# Shaping a nanobody against an archaeal lipoate–protein ligase

We started from a 126-residue nanobody set against a lipoate–protein ligase, possibly a single domain of it, from an unclassified Candidatus Bathyarchaeota archaeon.

The target: MIGTSELKAQGGKLIRVECDVHERSNVVMRLIITGDFFLHPEEAIEELEGSLLMLRAEPEILTSHIQSFFAKEYTLVGAKPEDFVNAILNAISDAKAGKQ

The starting nanobody: QVQLVESGGGLVQAGDSLRLSCAASGRISSSYPAGWFRQALGKEREFVAVISGDGDDTYYTDSVKGRFTISRDNAKNTVYLQMNSLKPEDTAVYYCARASRLLGGRALRPEEYDYWGQGTQVTVSS

A model of the two together, with the target as the first chain:
Amino acid sequence: MIGTSELKAQGGKLIRVECDVHERSNVVMRLIITGDFFLHPEEAIEELEGSLLMLRAEPEILTSHIQSFFAKEYTLVGAKPEDFVNAILNAISDAKAGKQ
Amino acid sequence: QVQLVESGGGLVQAGDSLRLSCAASGRISSSYPAGWFRQALGKEREFVAVISGDGDDTYYTDSVKGRFTISRDNAKNTVYLQMNSLKPEDTAVYYCARASRLLGGRALRPEEYDYWGQGTQVTVSS
């Protein structure tokens, strides 16, 4: 199940998420985050994306992992950690809504 | 076809300033990030500075922070790099790069950029 979201961060930049949620297992199979923000160190975005793979696509589970990622040291320009939570959960919700 | 042309390079003394320009010809959206990269002799191309599509957000490699300023003029489809307090270690070929999509946390990676200039040499003598 494919889902997408676009969220314009308050006072910030666009965050775009595309995800693929496996219907039967309800796990995140793929997640790509793009947008008009900067994130350092260079590998951080793939670490965030990778940390969510194979998790059950449930709001509480995903929120906890995203918060744990952003508890680490990083430099984020143009967005806040909560913007990523909202954008990712919106994409998950979109994927499940398309299943109807 | 999009073409990027850098200008403003040259030979200068340590402590001098230079301003690089990167003009785009052809149709390229101003909604996407642009960056400056450099390659010193015998080294890989490295990130210098990046600017968001609207010009409001920037990020710099540590070695140039406070000395270099990236900017853009979207009406002229041009990206700039103001280089102050130049050091011999800044000697390199400087390349501008433009994306055709949003890069997010991948904007520091040269392989993510779609369009490149031919480069302009900056040489800083001591």

Every structure and binding outcome here was predicted by computer, and none was measured. Numbering runs sequentially along each chain, with no antibody scheme.

The nanobody sat on CDR2 and CDR3. In CDR2, D54 and D57 formed salt bridges with the target's K13, while V50 and Y59 rested on its F38. In CDR3, L102 lay against the target's L14, G35 and D36, G104 paired with a strand backbone, and R106 and R109 reached glutamates on a helix.

In each round, a script mutated the best design so far, which we'll call the template. Mutations are always in the nanobody, and the residues they touch belong to the target.

## Round 1: A107D

A107, in CDR3, rested against the target's F38. The A107D change seemed to help predicted binding, and it became the template.

The aspartate kept that packing and added a hydrogen bond to H40. G105 gained a backbone bond with F37, while Y59 lost its F38 packing and its own bond to H40. A short hydrogen-bond acceptor probably suited the neighbouring histidine and helped seat the loop.

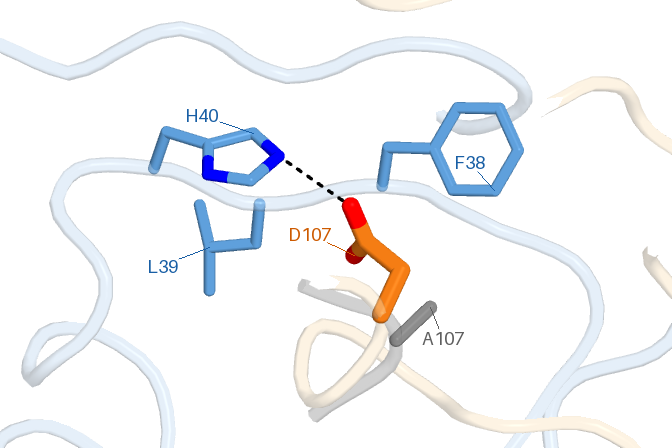
A107D beside target F38, L39 and H40, with the old side chain gray, the new one orange and target residues blue. These views use one predicted model apiece and draw its polar contacts as dashes; the text counts only contacts that most of the models share.

## Round 2: T58N/Y59F

In CDR2, T58 only grazed F38, and Y59 leaned on H40. The T58N/Y59F variant would presumably bind far more weakly than the template, going by the prediction.

No reliable pose emerged. Losing the tyrosine hydroxyl or the threonine's branched shape might have mattered, but the earlier contacts did not explain so large a drop.

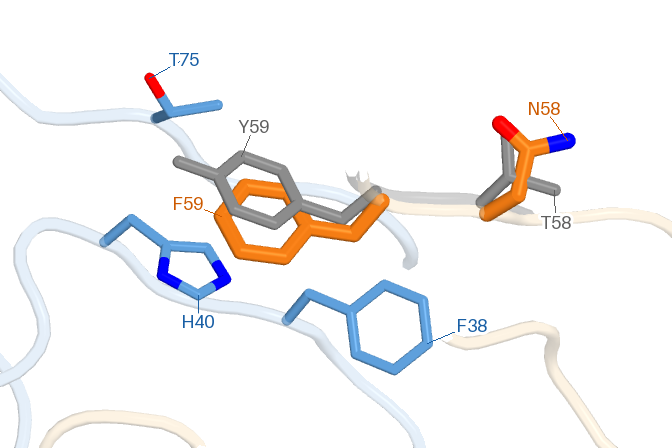
T58N/Y59F laid onto the earlier pose, near target F38, H40 and T75.

## Round 3: Y32L/D107A

Y32, in CDR1, had no lasting contact, while D107 touched F38 and bonded to H40. We altered the binder by Y32L/D107A, and its modelled grip loosened.

L32 made no steady contact either. The bonds from position 107 to H40 and from G105 to F37 vanished, as did L108's packing on E42, although Y59 returned to F38. This largely reversed the first round, pointing to the aspartate, though Y32L may have contributed.

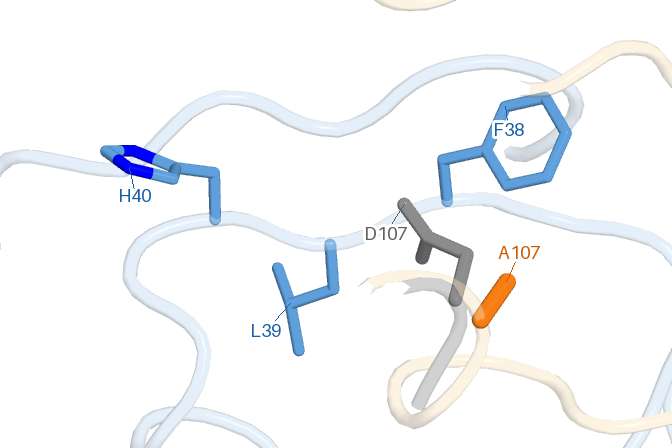
D107A beside target F38, L39 and H40.

## Round 4: G105D

G105 was hydrogen-bonded, backbone to backbone, with the target's F37. In our computational screen, G105D was predicted to weaken binding severely.

The variant could not be placed with confidence. Glycine lets two backbones approach closely, so an aspartate probably crowded the site, and it brought negative charge toward the target's D36.

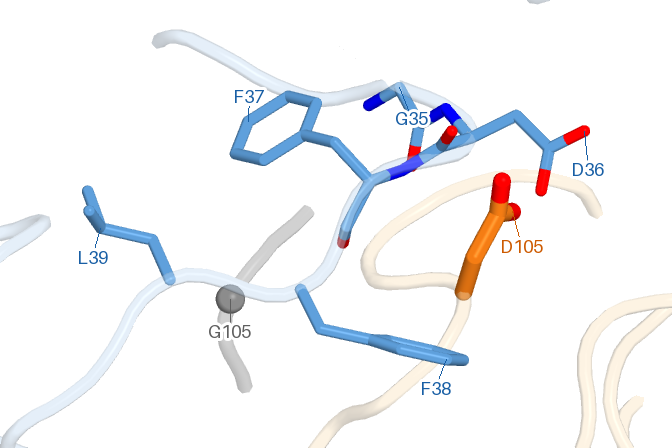
G105D laid onto the earlier pose, beside target G35 through L39.

## Round 5: D54N

D54 formed a salt bridge with the target's K13. The D54N variant's affinity was estimated to be far lower than the template's.

Its position on the target became uncertain. Asparagine keeps nearly the same shape without the charge, which suggested that the charge was what the lysine needed.

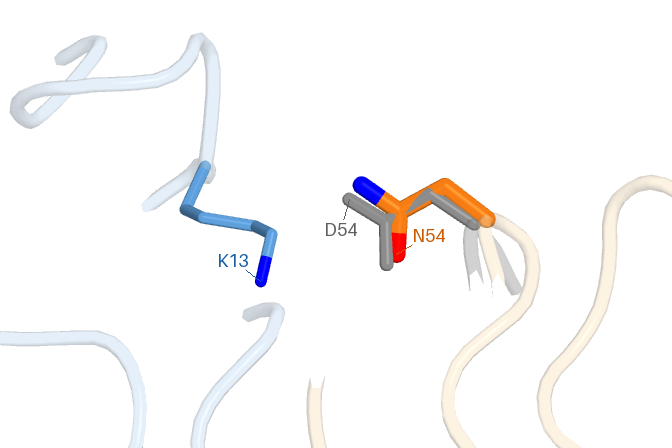
D54N laid onto the earlier pose, facing target K13.

## Round 6: L108F/P110E

In CDR3, L108 lay against H40 and E42, and P110 had no steady partner. The L108F/P110E change seemed to improve computed binding, and both mutations joined A107D in the template.

F108 kept the leucine's contacts and also reached L39, and Y59 settled back on F38. E110 made no regular contact, and D107's bond to H40 was no longer evident. The gain might have come from altered packing or from freeing the loop of a proline; we could not separate the two.

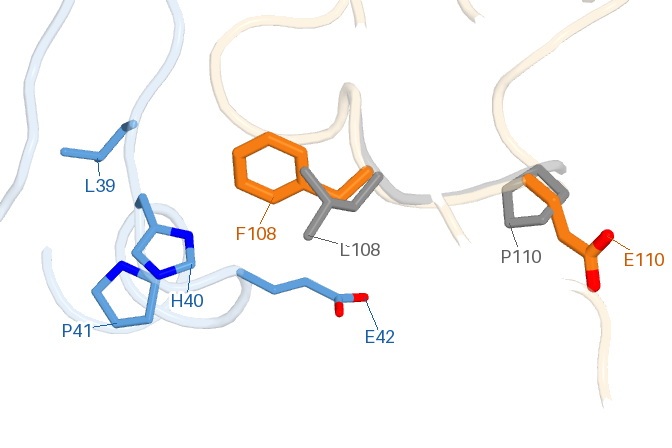
L108F/P110E near target L39, H40, P41 and E42.

## Round 7: V50Y/D57N

V50 touched F38, while D57 paired with K13 and lay against F38 and V77. We would expect the V50Y/D57N variant to bind much more weakly than the template.

No dependable arrangement was found. Tyrosine may have been too large for the space beside F38, and asparagine could not make the salt bridge. Either or both could have been responsible.

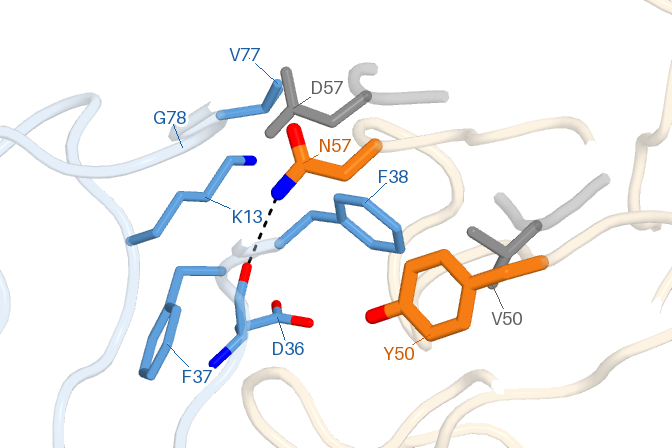
V50Y/D57N near target K13, D36, F37, F38, V77 and G78.

## Round 8: S52A/R109I

S52 brushed K13, D36 and F38. R109 packed on E42, bonded to its backbone and formed a salt bridge with E46. With S52A/R109I, the binder's predicted hold slackened.

A52 remained a marginal contact, and I109 only skimmed E42. G105 lost its bond to F37, although D57 gained packing on K13 and D54 no longer sat close to the like-charged D36. The likelier culprit was isoleucine, which offered these glutamates neither charge nor a side-chain hydrogen bond.

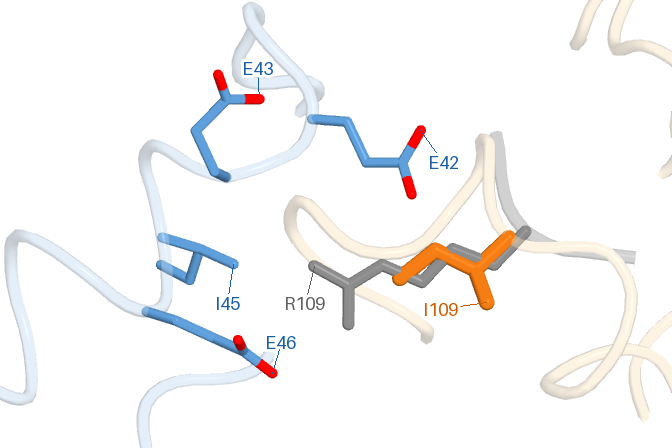
R109I beside target E42, E43, I45 and E46.

## Round 9: D107H/R109Y

D107 rested on F38, and R109 held E42 and E46. Our screen predicted that D107H/R109Y would weaken binding.

H107 still touched F38, and Y109 preserved both the packing on E42 and the bond to its backbone. The E46 salt bridge was gone, again suggesting that charge mattered at 109, though the histidine could have shared the blame.

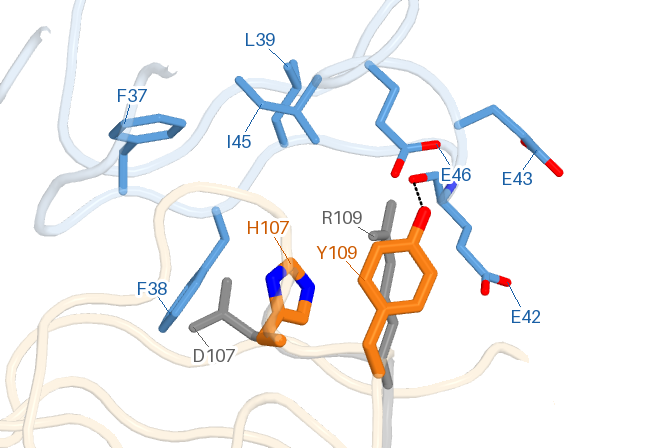
D107H/R109Y near target F37, F38, L39, E42, E43, I45 and E46.

## Round 10: D107G/R109K

The same two residues were replaced, D107 on F38 and R109 on E42 and E46. Estimated affinity for D107G/R109K fell far below the template's.

There was no trustworthy pose, even with a positive charge retained at 109. Lysine lacks arginine's broad hydrogen-bonding head, and glycine removed the side chain that rested on F38, so both were plausible causes.

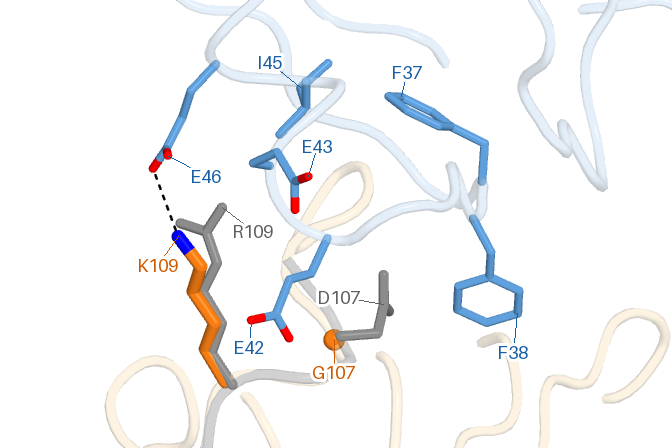
D107G/R109K near target F37, F38, E42, E43, I45 and E46.

## Round 11: D54Q/Y59N

D54 paired with K13 while sitting near the like-charged D36, and Y59 covered F38, H40 and T75. The D54Q/Y59N change seemed to hurt predicted binding badly.

The nanobody found no convincing seat. As with D54N, any relief from repulsion apparently failed to repay the lost salt bridge, and removing the aromatic ring at 59 may have added to the cost.

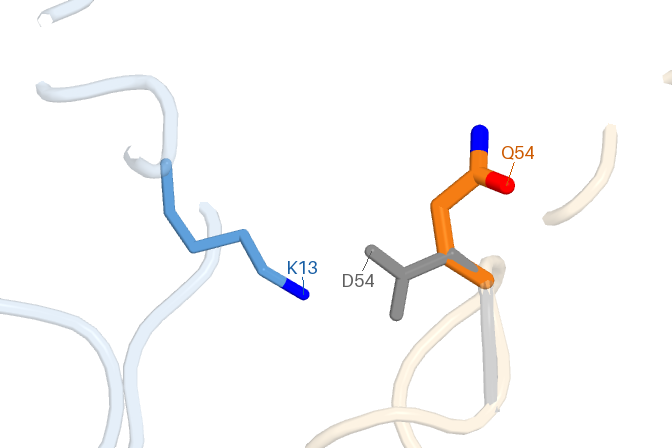
D54Q laid onto the earlier pose, facing target K13.

## Round 12: G104L

G104 shared a backbone hydrogen bond with the target's G35. The G104L variant would presumably bind far more weakly than the template in the model.

We obtained no secure placement. As at 105, the loop probably ran too close to the strand to admit a side chain, or needed a backbone shape that favors glycine.

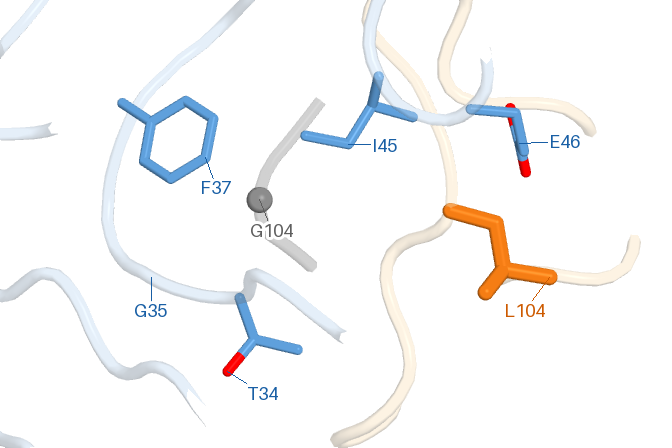
G104L laid onto the earlier pose, near target T34, G35, F37, I45 and E46.

## Round 13: D57F/Y59D

D57 engaged K13, F38 and V77, and Y59 lay over F38, H40 and T75. We introduced D57F/Y59D, and the computed grip loosened drastically.

The complex was left poorly defined. The acid and the aromatic ring had effectively traded places, probably costing both a partner for K13 and the broad packing at 59.

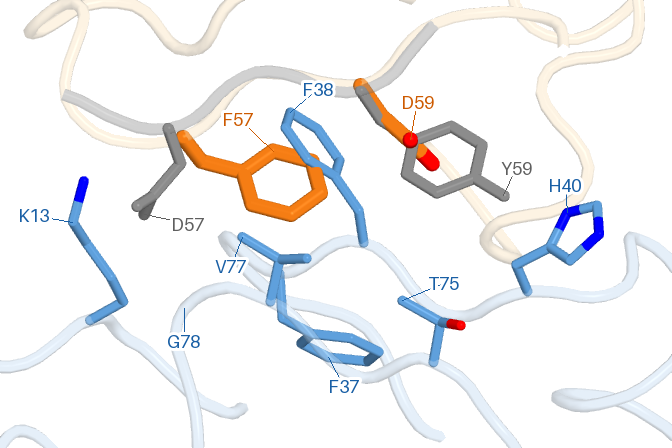
D57F/Y59D laid onto the earlier pose, near target K13, F38, H40, T75 and V77.

## Round 14: R106K

R106 bonded to the backbone of I33, lay along I45 and formed a salt bridge with E49. In the screen, R106K was predicted to weaken binding sharply.

The nanobody shifted, leaving K106 just brushing the target's M29. Charge alone was apparently insufficient. Arginine's reach and multiple donors probably let it tie the strand and helix contacts together.

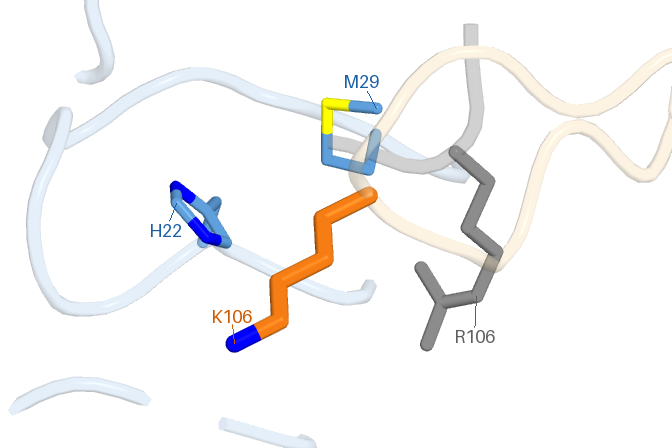
R106K with the old binder laid onto the new pose, near target H22 and M29.

## Round 15: T58I/F108S

T58 lightly touched F38 and V77, while F108 packed against L39, H40 and E42. The T58I/F108S variant's affinity was estimated to be higher than the template's, and it took over that role.

I58 stayed peripheral, and S108 only grazed H40 and E42. Elsewhere, the nanobody's P33 gained packing on F38, and its F47 and D107 on H40, with D107 again hydrogen-bonded there. Y59 left F38, and D54 was no longer close to D36. Perhaps the nanobody settled more snugly around F38 and H40. Neither mutation could be credited alone, but a large side chain at 108 was evidently dispensable.

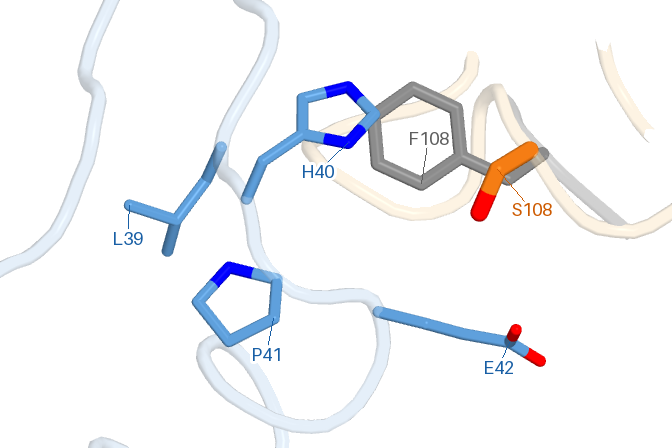
F108S beside target L39, H40, P41 and E42.

## Round 16: Y59D/D107G

Y59 lay on H40 and T75, and D107 packed on F38 and H40 and bonded to the latter. The Y59D/D107G change seemed to do heavy damage to predicted binding.

No credible pose remained, probably because two supports for H40 went at once. Both mutations had appeared in earlier pairs that fared as poorly, but neither was tested alone.

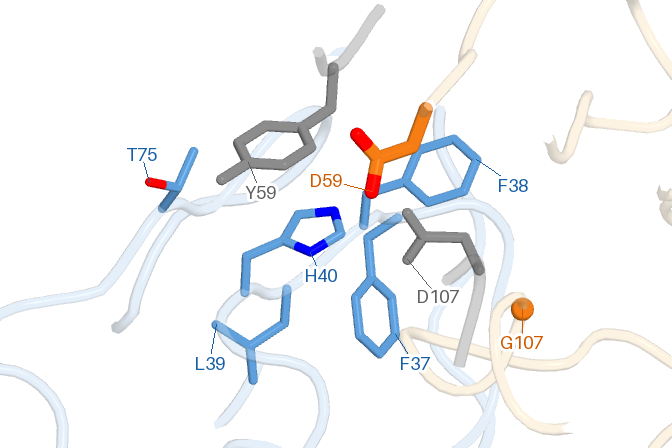
Y59D/D107G near target F37, F38, L39, H40 and T75.

## Round 17: D57Q

D57 made its salt bridge with K13 and touched F38 and V77. The D57Q variant was expected to bind more weakly than the template.

Glutamine packed against K13, F38, V77 and G78 and bonded to the backbone of G78. Those added contacts apparently could not replace the salt bridge, consistent with the other variants that removed this charge.

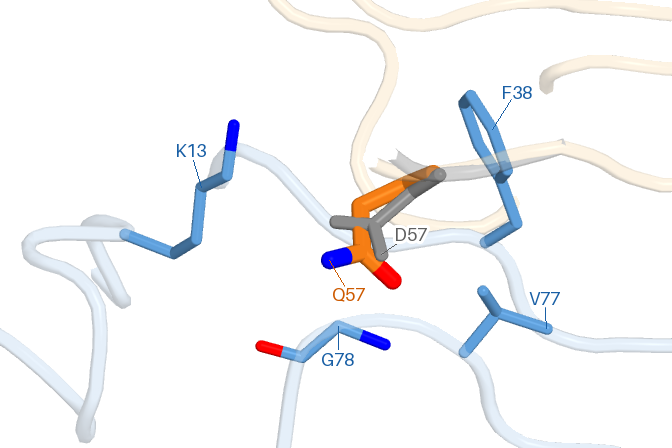
D57Q beside target K13, F38, V77 and G78.

## What this target wants

The best design came from round 15 and carried T58I/A107D/L108S/P110E. It was predicted to bind far better than the starting nanobody, with a confidently modelled interface.

Its sequence: QVQLVESGGGLVQAGDSLRLSCAASGRISSSYPAGWFRQALGKEREFVAVISGDGDDIYYTDSVKGRFTISRDNAKNTVYLQMNSLKPEDTAVYYCARASRLLGGRDSREEEYDYWGQGTQVTVSS

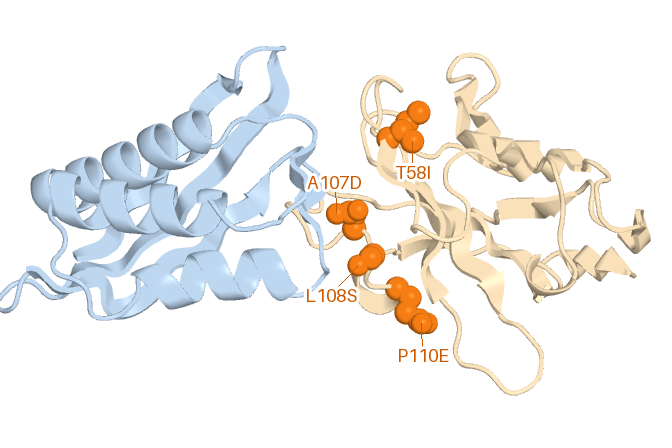
The final complex, with the target pale blue, the nanobody pale orange and the side chains that differ from the start as orange spheres.

The predictions favored aspartates at nanobody positions 54 and 57, both facing the target's K13, and glycines at 104 and 105, pairing with the backbone of its G35 and F37. They favored arginine at 106 for the target's I33, I45 and E49 and, on evidence from paired mutations, arginine at 109 for its E42 and E46.

Around the target's F38 and H40, they favored a small acid at 107, supported by packing from the nanobody's P33, F47, V50 and Y59. Tyrosine at 59 looked worth keeping, although it was never changed alone. Positions 58, 108 and 110 offered room to vary.

Above all, the predictions argued against neutralizing the CDR2 aspartates, adding side chains at the two CDR3 glycines, or treating lysine as a stand-in for arginine.